# Side-chain swaps in a nanobody against bacterial tRNA-specific adenosine deaminase

A loop tryptophan marked the site on the target, a bacterial tRNA-specific adenosine deaminase, and the starting nanobody (VHH) gathered around its ring. All structures and changes in binding described here were computed, not measured.

Target sequence: MVQNAGNSLAGQRDVHFMEMALEEARQAAREGEIPVGAVLVRDGQVLARDHNRREQDRDATAHAEFLVIRQACRLLRRWRLSDTTLYVTLEPCPMCAGAIWNARVGRLVYGAWDSAAGSCGSQFNLPAHPSLNFRTEVTAGVLEEECRKILQDFLKARR

Starting binder: QVQLQESGGGLVQPGGSLRLSCSASGSSGSFNGMGWYRQALGKQRELVANISINGFAAYIDSVKGRFTISRDNAKNMVYLQMNSLKPEDTAVYFCNARLALGGGILDEEEYWGQGTQVTVSS

This is the structural model for those sequences.
Amino acid sequence: MVQNAGNSLAGQRDVHFMEMALEEARQAAREGEIPVGAVLVRDGQVLARDHNRREQDRDATAHAEFLVIRQACRLLRRWRLSDTTLYVTLEPCPMCAGAIWNARVGRLVYGAWDSAAGSCGSQFNLPAHPSLNFRTEVTAGVLEEECRKILQDFLKARR
Amino acid sequence: QVQLQESGGGLVQPGGSLRLSCSASGSSGSFNGMGWYRQALGKQRELVANISINGFAAYIDSVKGRFTISRDNAKNMVYLQMNSLKPEDTAVYFCNARLALGGGILDEEEYWGQGTQVTVSS
Repeated sequence: MVQNAGNSLAGQRDVHFMEMALEEARQAAREGEIPVGAVLVRDGQVLARDHNRREQDRDATAHAEFLVIRQACRLLRRWRLSDTTLYVTLEPCPMCAGAIWNARVGRLVYGAWDSAAGSCGSQFNLPAHPSLNFRTEVTAGVLEEECRKILQDFLKARR
Repeated sequence: QVQLQESGGGLVQPGGSLRLSCSASGSSGSFNGMGWYRQALGKQRELVANISINGFAAYIDSVKGRFTISRDNAKNMVYLQMNSLKPEDTAVYFCNARLALGGGILDEEEYWGQGTQVTVSS
């Protein structure tokens, strides 16, 4: 008896790409960065993958989401990413939620909620804000406990 | 001493409905997030639904459209309305609540209830 939650092909695909985002998060942790990873996908193909590099790059905007959006725009030679799905291990902050909207990212999938600054369903819900005329589809909680644990373990170790 | 207590579990036939409730006591404020998780025999615990303090709800795909999470912040209650139940929904259901401590990323205390059994059998 196979007991997979989310037996749909779409659910299995989301888990697969979030696992890739988690591997980027693990790499960030190994580099001493807050372990947040992201993968941007189009038609089942990874366009960009990266992780938080704020400390190494001395760049407050070097968040995983922001980096993969910029990389994908350069690769595709356009700024609209409406045919893409962004996977990220932690709910986007206000900056990255704005970047997702600016880039018209078609779908956002995230793992753990950020109760303090999350802008896609915790403190704010920018993708669903009634004054905005573009709506990114949001799926939350994919591999939630794994995404939360990697962050909790990293922060605990630095105490 | 925050304590979470679930109620509303039981035995139901496929297609039936149950409503789970979880009361939180011992906190002077509202929780930043509350949710329901489940653990089937021999499996790892999994998220079922989450609801933020502002009422934003999220669900795993297998329950979307059948389950509804809601909360009453004044009473520190969270609910899970489960409709169209299937045998694969059989599990112990746990209430979860998170209380922010200092405002940093994931700087919060996490609380779990003892669980309530939901059994869906033909």

Numbering is sequential along each chain and follows no antibody scheme. Binder Leu47, Asn50 and Ala58 lay against that tryptophan, target Trp113, while binder Arg45 and Glu110 formed salt bridges with target Glu145 and Arg148, respectively. Each trial applied swaps to the best binder so far, called the reference.

## Trial 1

The predicted effect of p.Ile105Trp + p.Leu106Gly was much stronger binding, and the variant became the reference. In CDR3, Ile105 had rested on target Leu90, whereas tryptophan reached target Ile34, Val36, Asn52, Arg54 and His63, with a backbone hydrogen bond to target Asp114. Position 106 traded packing on target Leu151 for a backbone hydrogen bond to target Gln152, and the pose shifted. Glycine's flexibility may have helped the broad indole settle, but neither swap was tested alone.

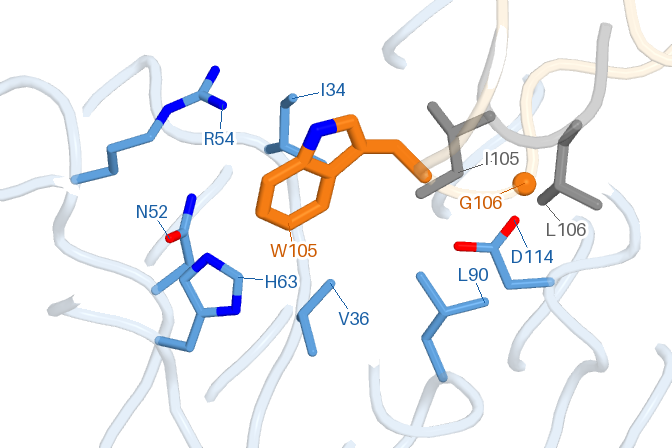
Swaps p.Ile105Trp + p.Leu106Gly, with old side chains gray, new ones orange, and target residues, including Ile34, His63 and Leu90, blue. Only one of the repeated predictions is pictured each time, with dashes for its possible hydrogen bonds; a bond that most other predictions lack is treated as absent in the text.

## Trial 2

Relative to the reference, p.Asn50Thr + p.Ala57Ser + p.Asp107Asn was predicted to benefit binding, and all three swaps were carried forward. In CDR2, Thr50 stayed against target Trp113 and Ser57 grazed target Gly121. In CDR3, Asn107 remained on target Leu155 and replaced a salt bridge to target Arg159 with a hydrogen bond, suggesting that the charge was dispensable. Framework Tyr37 gained a hydrogen bond to target Trp113 and lost one to Arg148. No single swap could be credited.

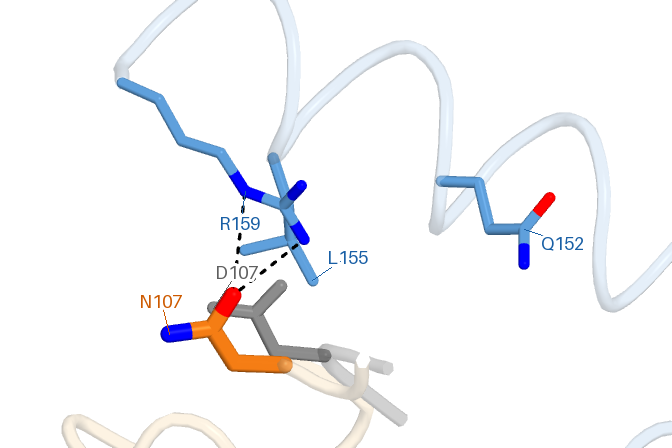
Swap p.Asp107Asn beside target Gln152, Leu155 and Arg159.

## Trial 3

Next came p.Leu101Tyr. It hurt predicted binding and was dropped. The CDR3 leucine had only brushed target Arg159, and tyrosine found no lasting partner, so the contacts did not explain the loss.

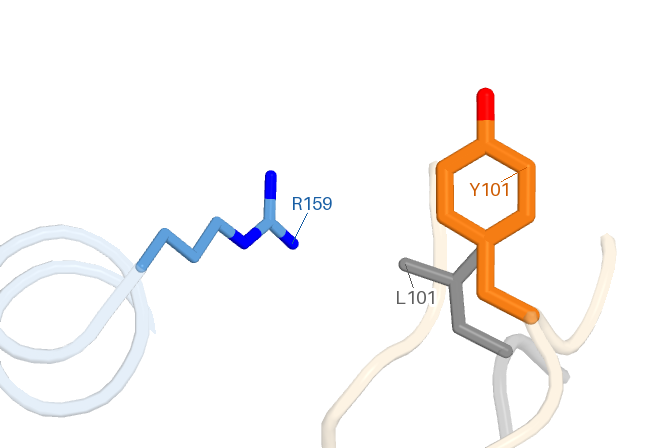
Swap p.Leu101Tyr with target Arg159.

## Trial 4

The expected effect of p.Ser52Phe + p.Arg98Phe was much weaker binding, and the reference stood. CDR2 Ser52 had hydrogen-bonded to the backbone of target Ser122. CDR3 Arg98 had lain against target Trp113 and Ser115 and formed a salt bridge with Glu144. The variant could not be placed reliably, perhaps because phenylalanine can supply neither polar interaction.

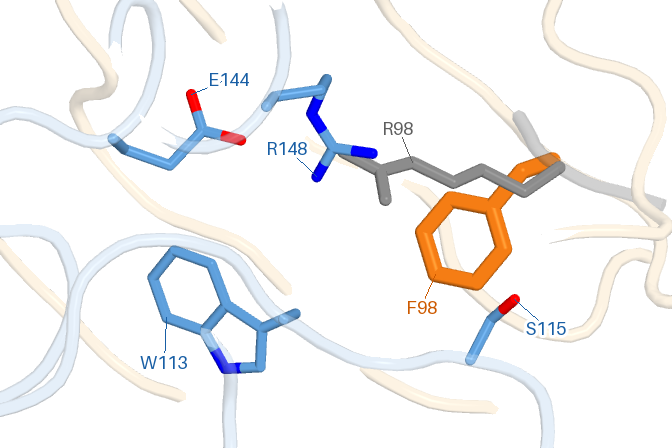
Swap p.Arg98Phe with target Trp113, Ser115, Glu144 and Arg148.

## Trial 5

The combination p.Asn54Ile + p.Ala58Gly + p.Leu101Glu was modelled as highly detrimental to binding and was discarded. No dependable pose emerged. Binder Ala58 and Leu101 had been marginal contacts, whereas CDR2 Asn54 had hydrogen-bonded to the backbone and side chain of target Gln123. Losing that amide was a plausible but unproven cause.

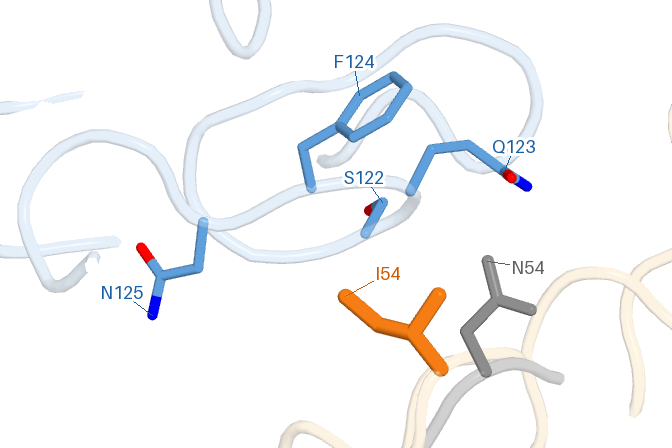
Swap p.Asn54Ile with target Ser122 through Asn125.

## Trial 6

This trial introduced p.Glu110Pro. It severely hurt predicted binding and was rejected. CDR3 Glu110 had formed a salt bridge with target Arg148, and the variant had no reliable pose. Proline removed the charge and may also have distorted the loop.

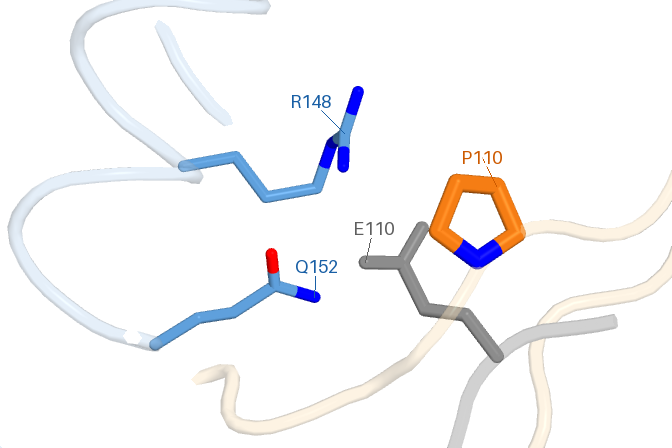
Swap p.Glu110Pro with target Arg148 and Gln152.

## Trial 7

With p.Gly106Ser, computed binding became neither clearly stronger nor weaker, so the reference was retained. Glycine had skimmed target Asp114, Leu151 and Leu155, while serine hydrogen-bonded to target Trp113 and Asp114. Lost packing of binder Leu47 on target Trp113, and of binder Trp112 on target Arg148, may have offset those gains.

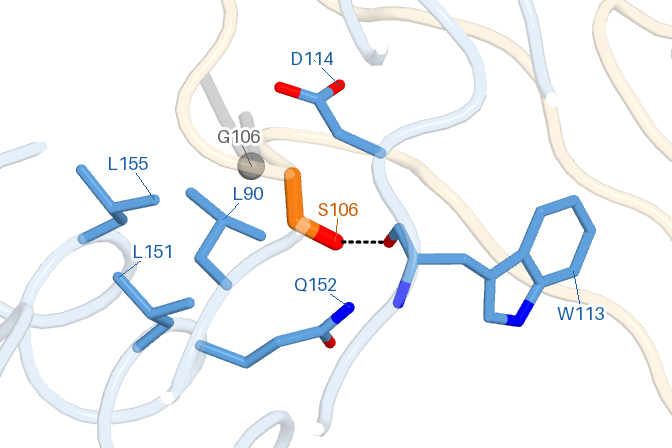
Swap p.Gly106Ser near target Trp113, Asp114, Leu151 and Leu155.

## Trial 8

The pair p.Asn54Leu + p.Phe56Ser was predicted to be strongly detrimental and was not kept. Leu54 lacked asparagine's hydrogen bonds to target Gln123. CDR2 Phe56 had covered target Ser122 through Asn125, whereas serine offered only a hydrogen bond to the backbone of target Gly121. This target loop appeared to prefer a polar partner at 54 and a hydrophobic one at 56.

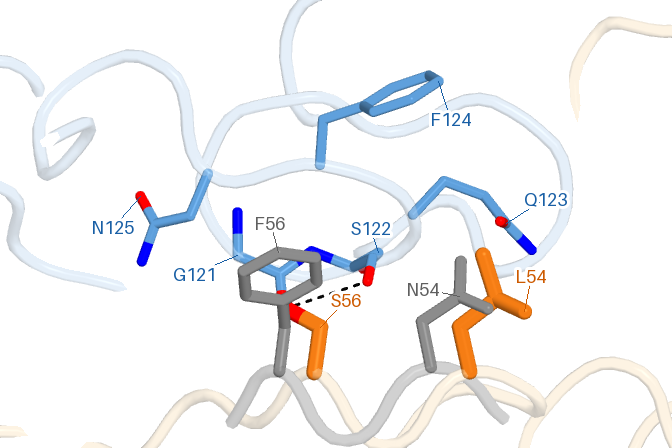
Swaps p.Asn54Leu + p.Phe56Ser beside target Gly121 through Asn125.

## Trial 9

Next was p.Ser52Asn + p.Gly106Leu + p.Glu108Tyr. It greatly impaired modelled binding, leaving the reference unchanged. Binder Asn52 still bonded to the backbone of target Ser122, and Leu106 met target Leu90, Asp114 and Leu151. However, CDR3 Tyr108 lost glutamate's hydrogen bonds to target Ser115 and Ala116, and binder Asn107 lost its bond to target Arg159. Added packing apparently could not replace these polar contacts.

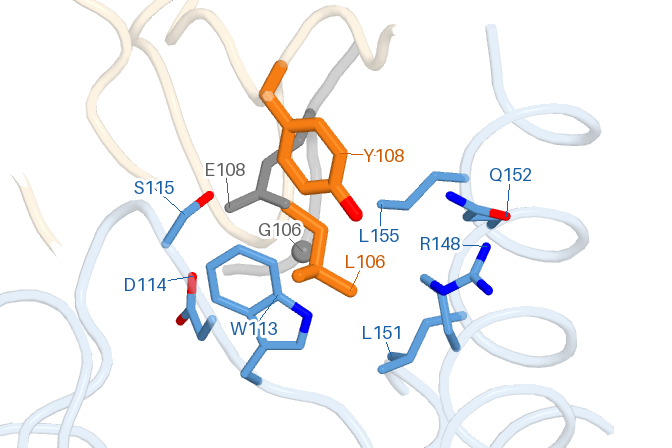
Swaps p.Gly106Leu + p.Glu108Tyr near target Asp114, Ser115, Arg148 and Leu151.

## Trial 10

The computed effect of p.Phe56Arg + p.Tyr59Phe + p.Leu101Ile was much weaker binding, and the swaps were dropped. Arg56 still lay along the target loop around Phe124, CDR2 Phe59 made a backbone hydrogen bond with target Val2, and Ile101 remained peripheral. Framework Asp61 and Lys64 lost hydrogen bonds to target Thr139 and Val138, respectively, which may have contributed.

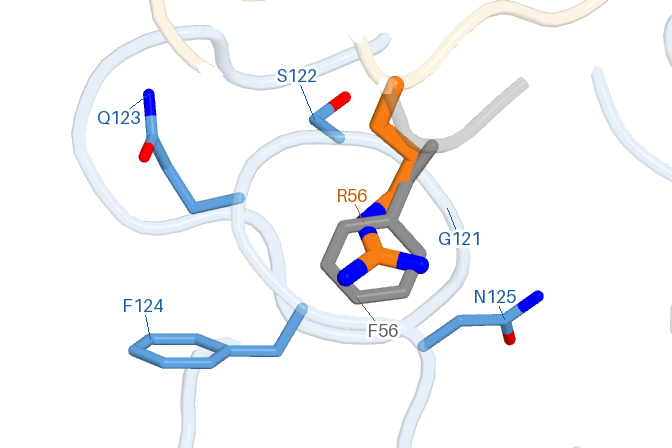
Swap p.Phe56Arg beside target Gly121 through Asn125.

## Trial 11

The swap p.Phe56Ile was predicted to benefit binding and entered the reference. Isoleucine kept contact with target Ser122 and Phe124, gave up Gln123 and Asn125, and added Gly121, against which binder Ala58 now also rested. A compact hydrophobic side chain probably fitted this loop more closely than the ring had.

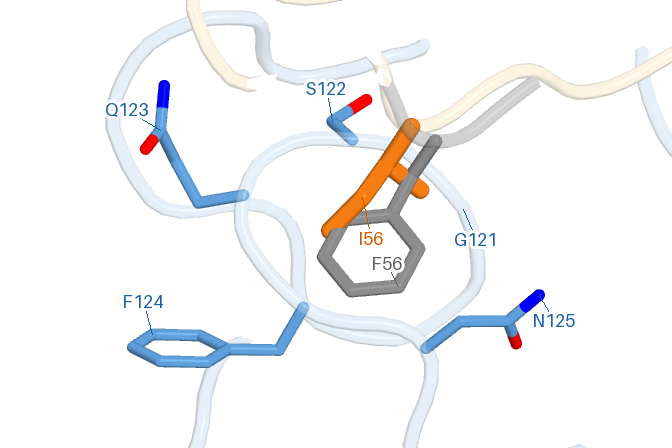
Swap p.Phe56Ile beside target Gly121 through Asn125.

## Trial 12

This trial combined p.Ser52His + p.Arg98Trp. The pair sharply reduced predicted binding and was rejected. As in trial 4, rings replaced the hydroxyl bonded to target Ser122 and the charge paired with target Glu144, and no trustworthy pose resulted. Crowding or lost polar contacts at either position could have been responsible.

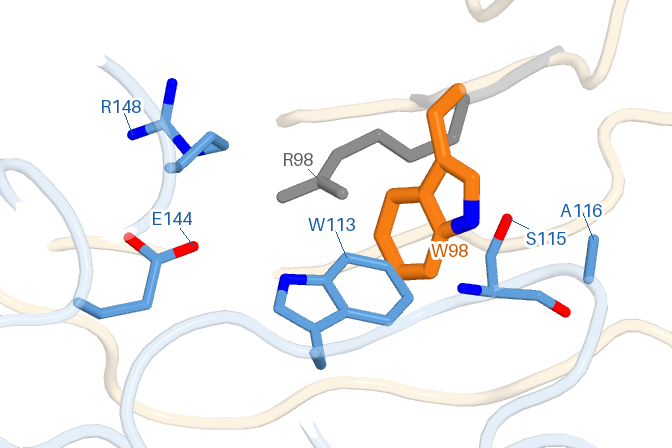
Swap p.Arg98Trp, laid onto the earlier design's pose, with target Trp113, Ser115, Glu144 and Arg148.

## Trial 13

With p.Asn32His, expected binding stayed about the same, and the reference stood. CDR1 Asn32 had rested on target Ser115, while histidine only grazed target Ser115 and Gln123. That packing seemed to matter little, although a new hydrogen bond from binder Arg98 to the backbone of target Trp113 may have compensated.

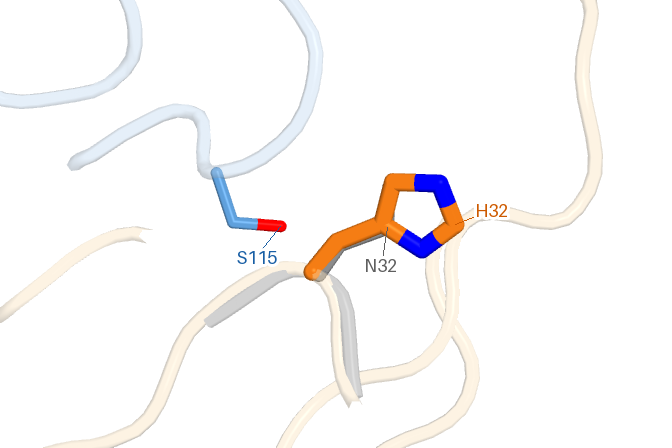
Swap p.Asn32His beside target Ser115.

## Trial 14

The pair p.Ser52Ile + p.Tyr59Arg was modelled as detrimental to binding and was discarded. Ile52 contacted target Trp113, Ser115 and Ser122 but lost serine's hydrogen bond to the target backbone. Arg59, like tyrosine, scarcely reached target Ala140, making the missing bond the more apparent explanation.

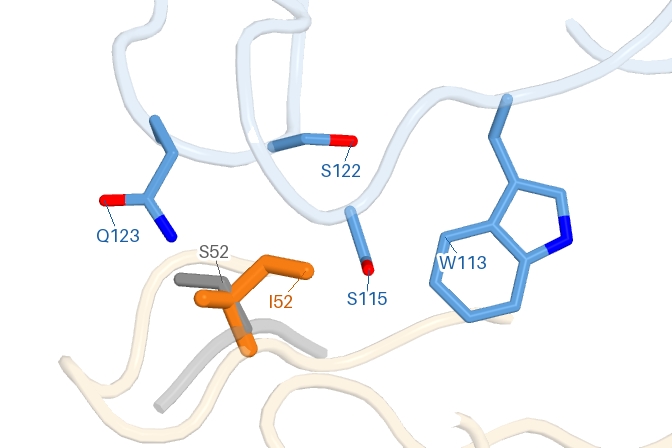
Swap p.Ser52Ile among target Trp113, Ser115, Ser122 and Gln123.

## Trial 15

Then came p.Ser52Asn + p.Trp105Ile + p.Asn107Asp. It badly hurt predicted binding and was not kept. Binder Asn52 preserved the bond to target Ser122, and Asp107 restored the salt bridge to target Arg159. Ile105, however, fell back on target Leu90, vacating the surface tryptophan had covered. That was probably the main cost, although it was not isolated.

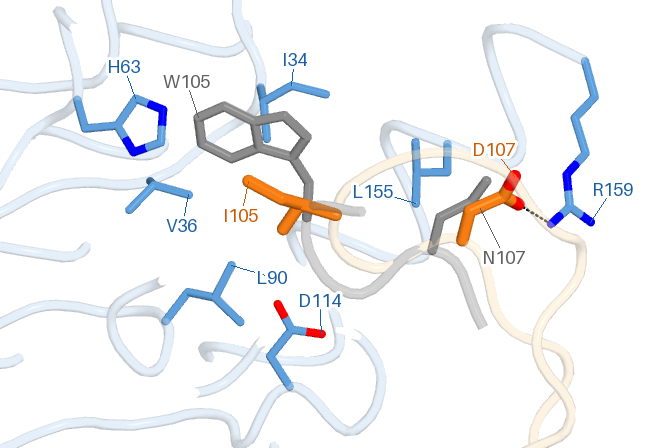
Swaps p.Trp105Ile + p.Asn107Asp near target Ile34, Val36, His63, Leu90 and Arg159.

## Trial 16

The predicted effect of p.Ile56Phe + p.Ser57Ala + p.Gly106Phe was weaker binding, so the reference remained. Phe106 spread over target Leu90, Asp114 and the helix around Leu151, but lost glycine's backbone bond to target Gln152. Ala57 stayed marginal, and binder Ala58 lost its packing against target Gly121. Reversing trial 11 might alone have explained the decline.

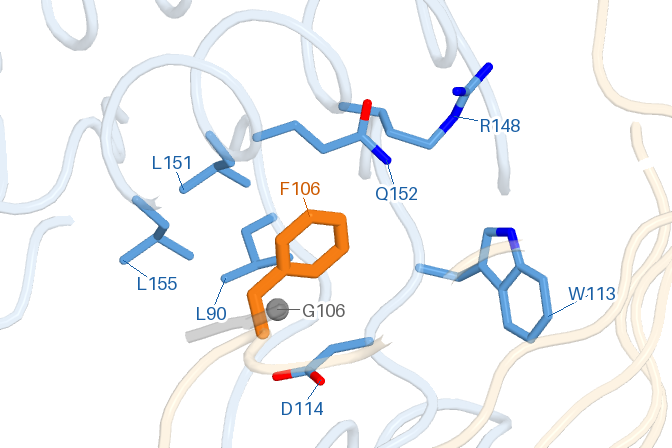
Swap p.Gly106Phe near target Leu90, Asp114, Leu151 and Gln152.

## Trial 17

The swap p.Asn96Arg was computed to be highly detrimental to binding and was rejected. At the base of CDR3, asparagine had lightly touched target Trp113. Arginine gained a salt bridge with target Glu144 but approached the like-charged target Arg148. The pose shifted, and binder Tyr37 lost its hydrogen bond to target Trp113 and its packing on Glu144. The added bulk and charge probably displaced these framework contacts.

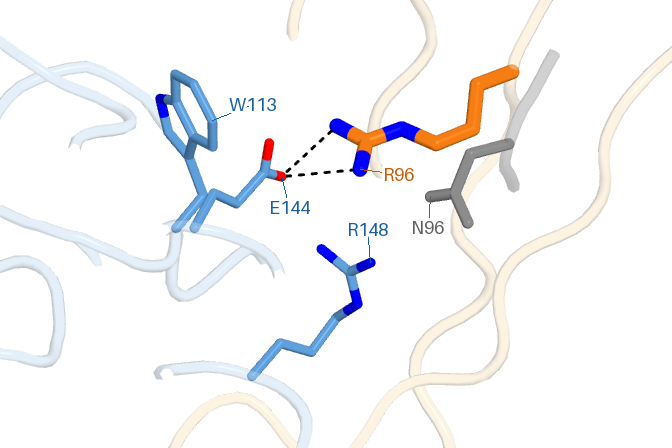
Swap p.Asn96Arg among target Trp113, Glu144 and Arg148.

## What the predictions favored

The best design arose in trial 11 and was predicted to bind far better than the start, with a confidently modelled interface. It carried p.Asn50Thr + p.Phe56Ile + p.Ala57Ser + p.Ile105Trp + p.Leu106Gly + p.Asp107Asn.

Final binder: QVQLQESGGGLVQPGGSLRLSCSASGSSGSFNGMGWYRQALGKQRELVATISINGISAYIDSVKGRFTISRDNAKNMVYLQMNSLKPEDTAVYFCNARLALGGGWGNEEEYWGQGTQVTVSS

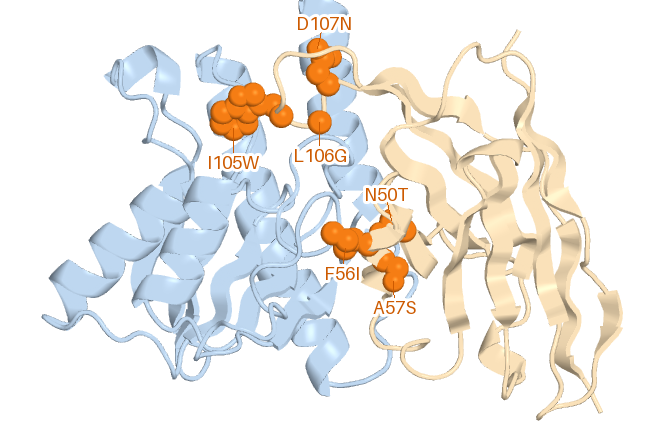
The whole final complex, with the target pale blue, the binder pale orange, and side chains that differ from the start as orange spheres.

In CDR3, the predictions favored tryptophan at 105 against target Ile34, Val36 and His63, a small residue at 106 and a neutral amide at 107. They also favored keeping Arg98, Glu108 and Glu110 opposite target Glu144, Ser115 and Arg148, respectively. In CDR2, polar Ser52 and Asn54 and compact, hydrophobic Ile56 suited the target loop from Gly121 to Phe124. Binder Tyr37, Arg45, Leu47 and Thr50 covered target Trp113 and the nearby acidic helix residues.

The predictions argued against proline at 110, arginine at 96 and tyrosine at 101, each tested alone. Less directly, since the evidence came from combined swaps, they disfavored larger residues at 52, aromatic rings at 98, and trading established hydrogen bonds for hydrophobic bulk.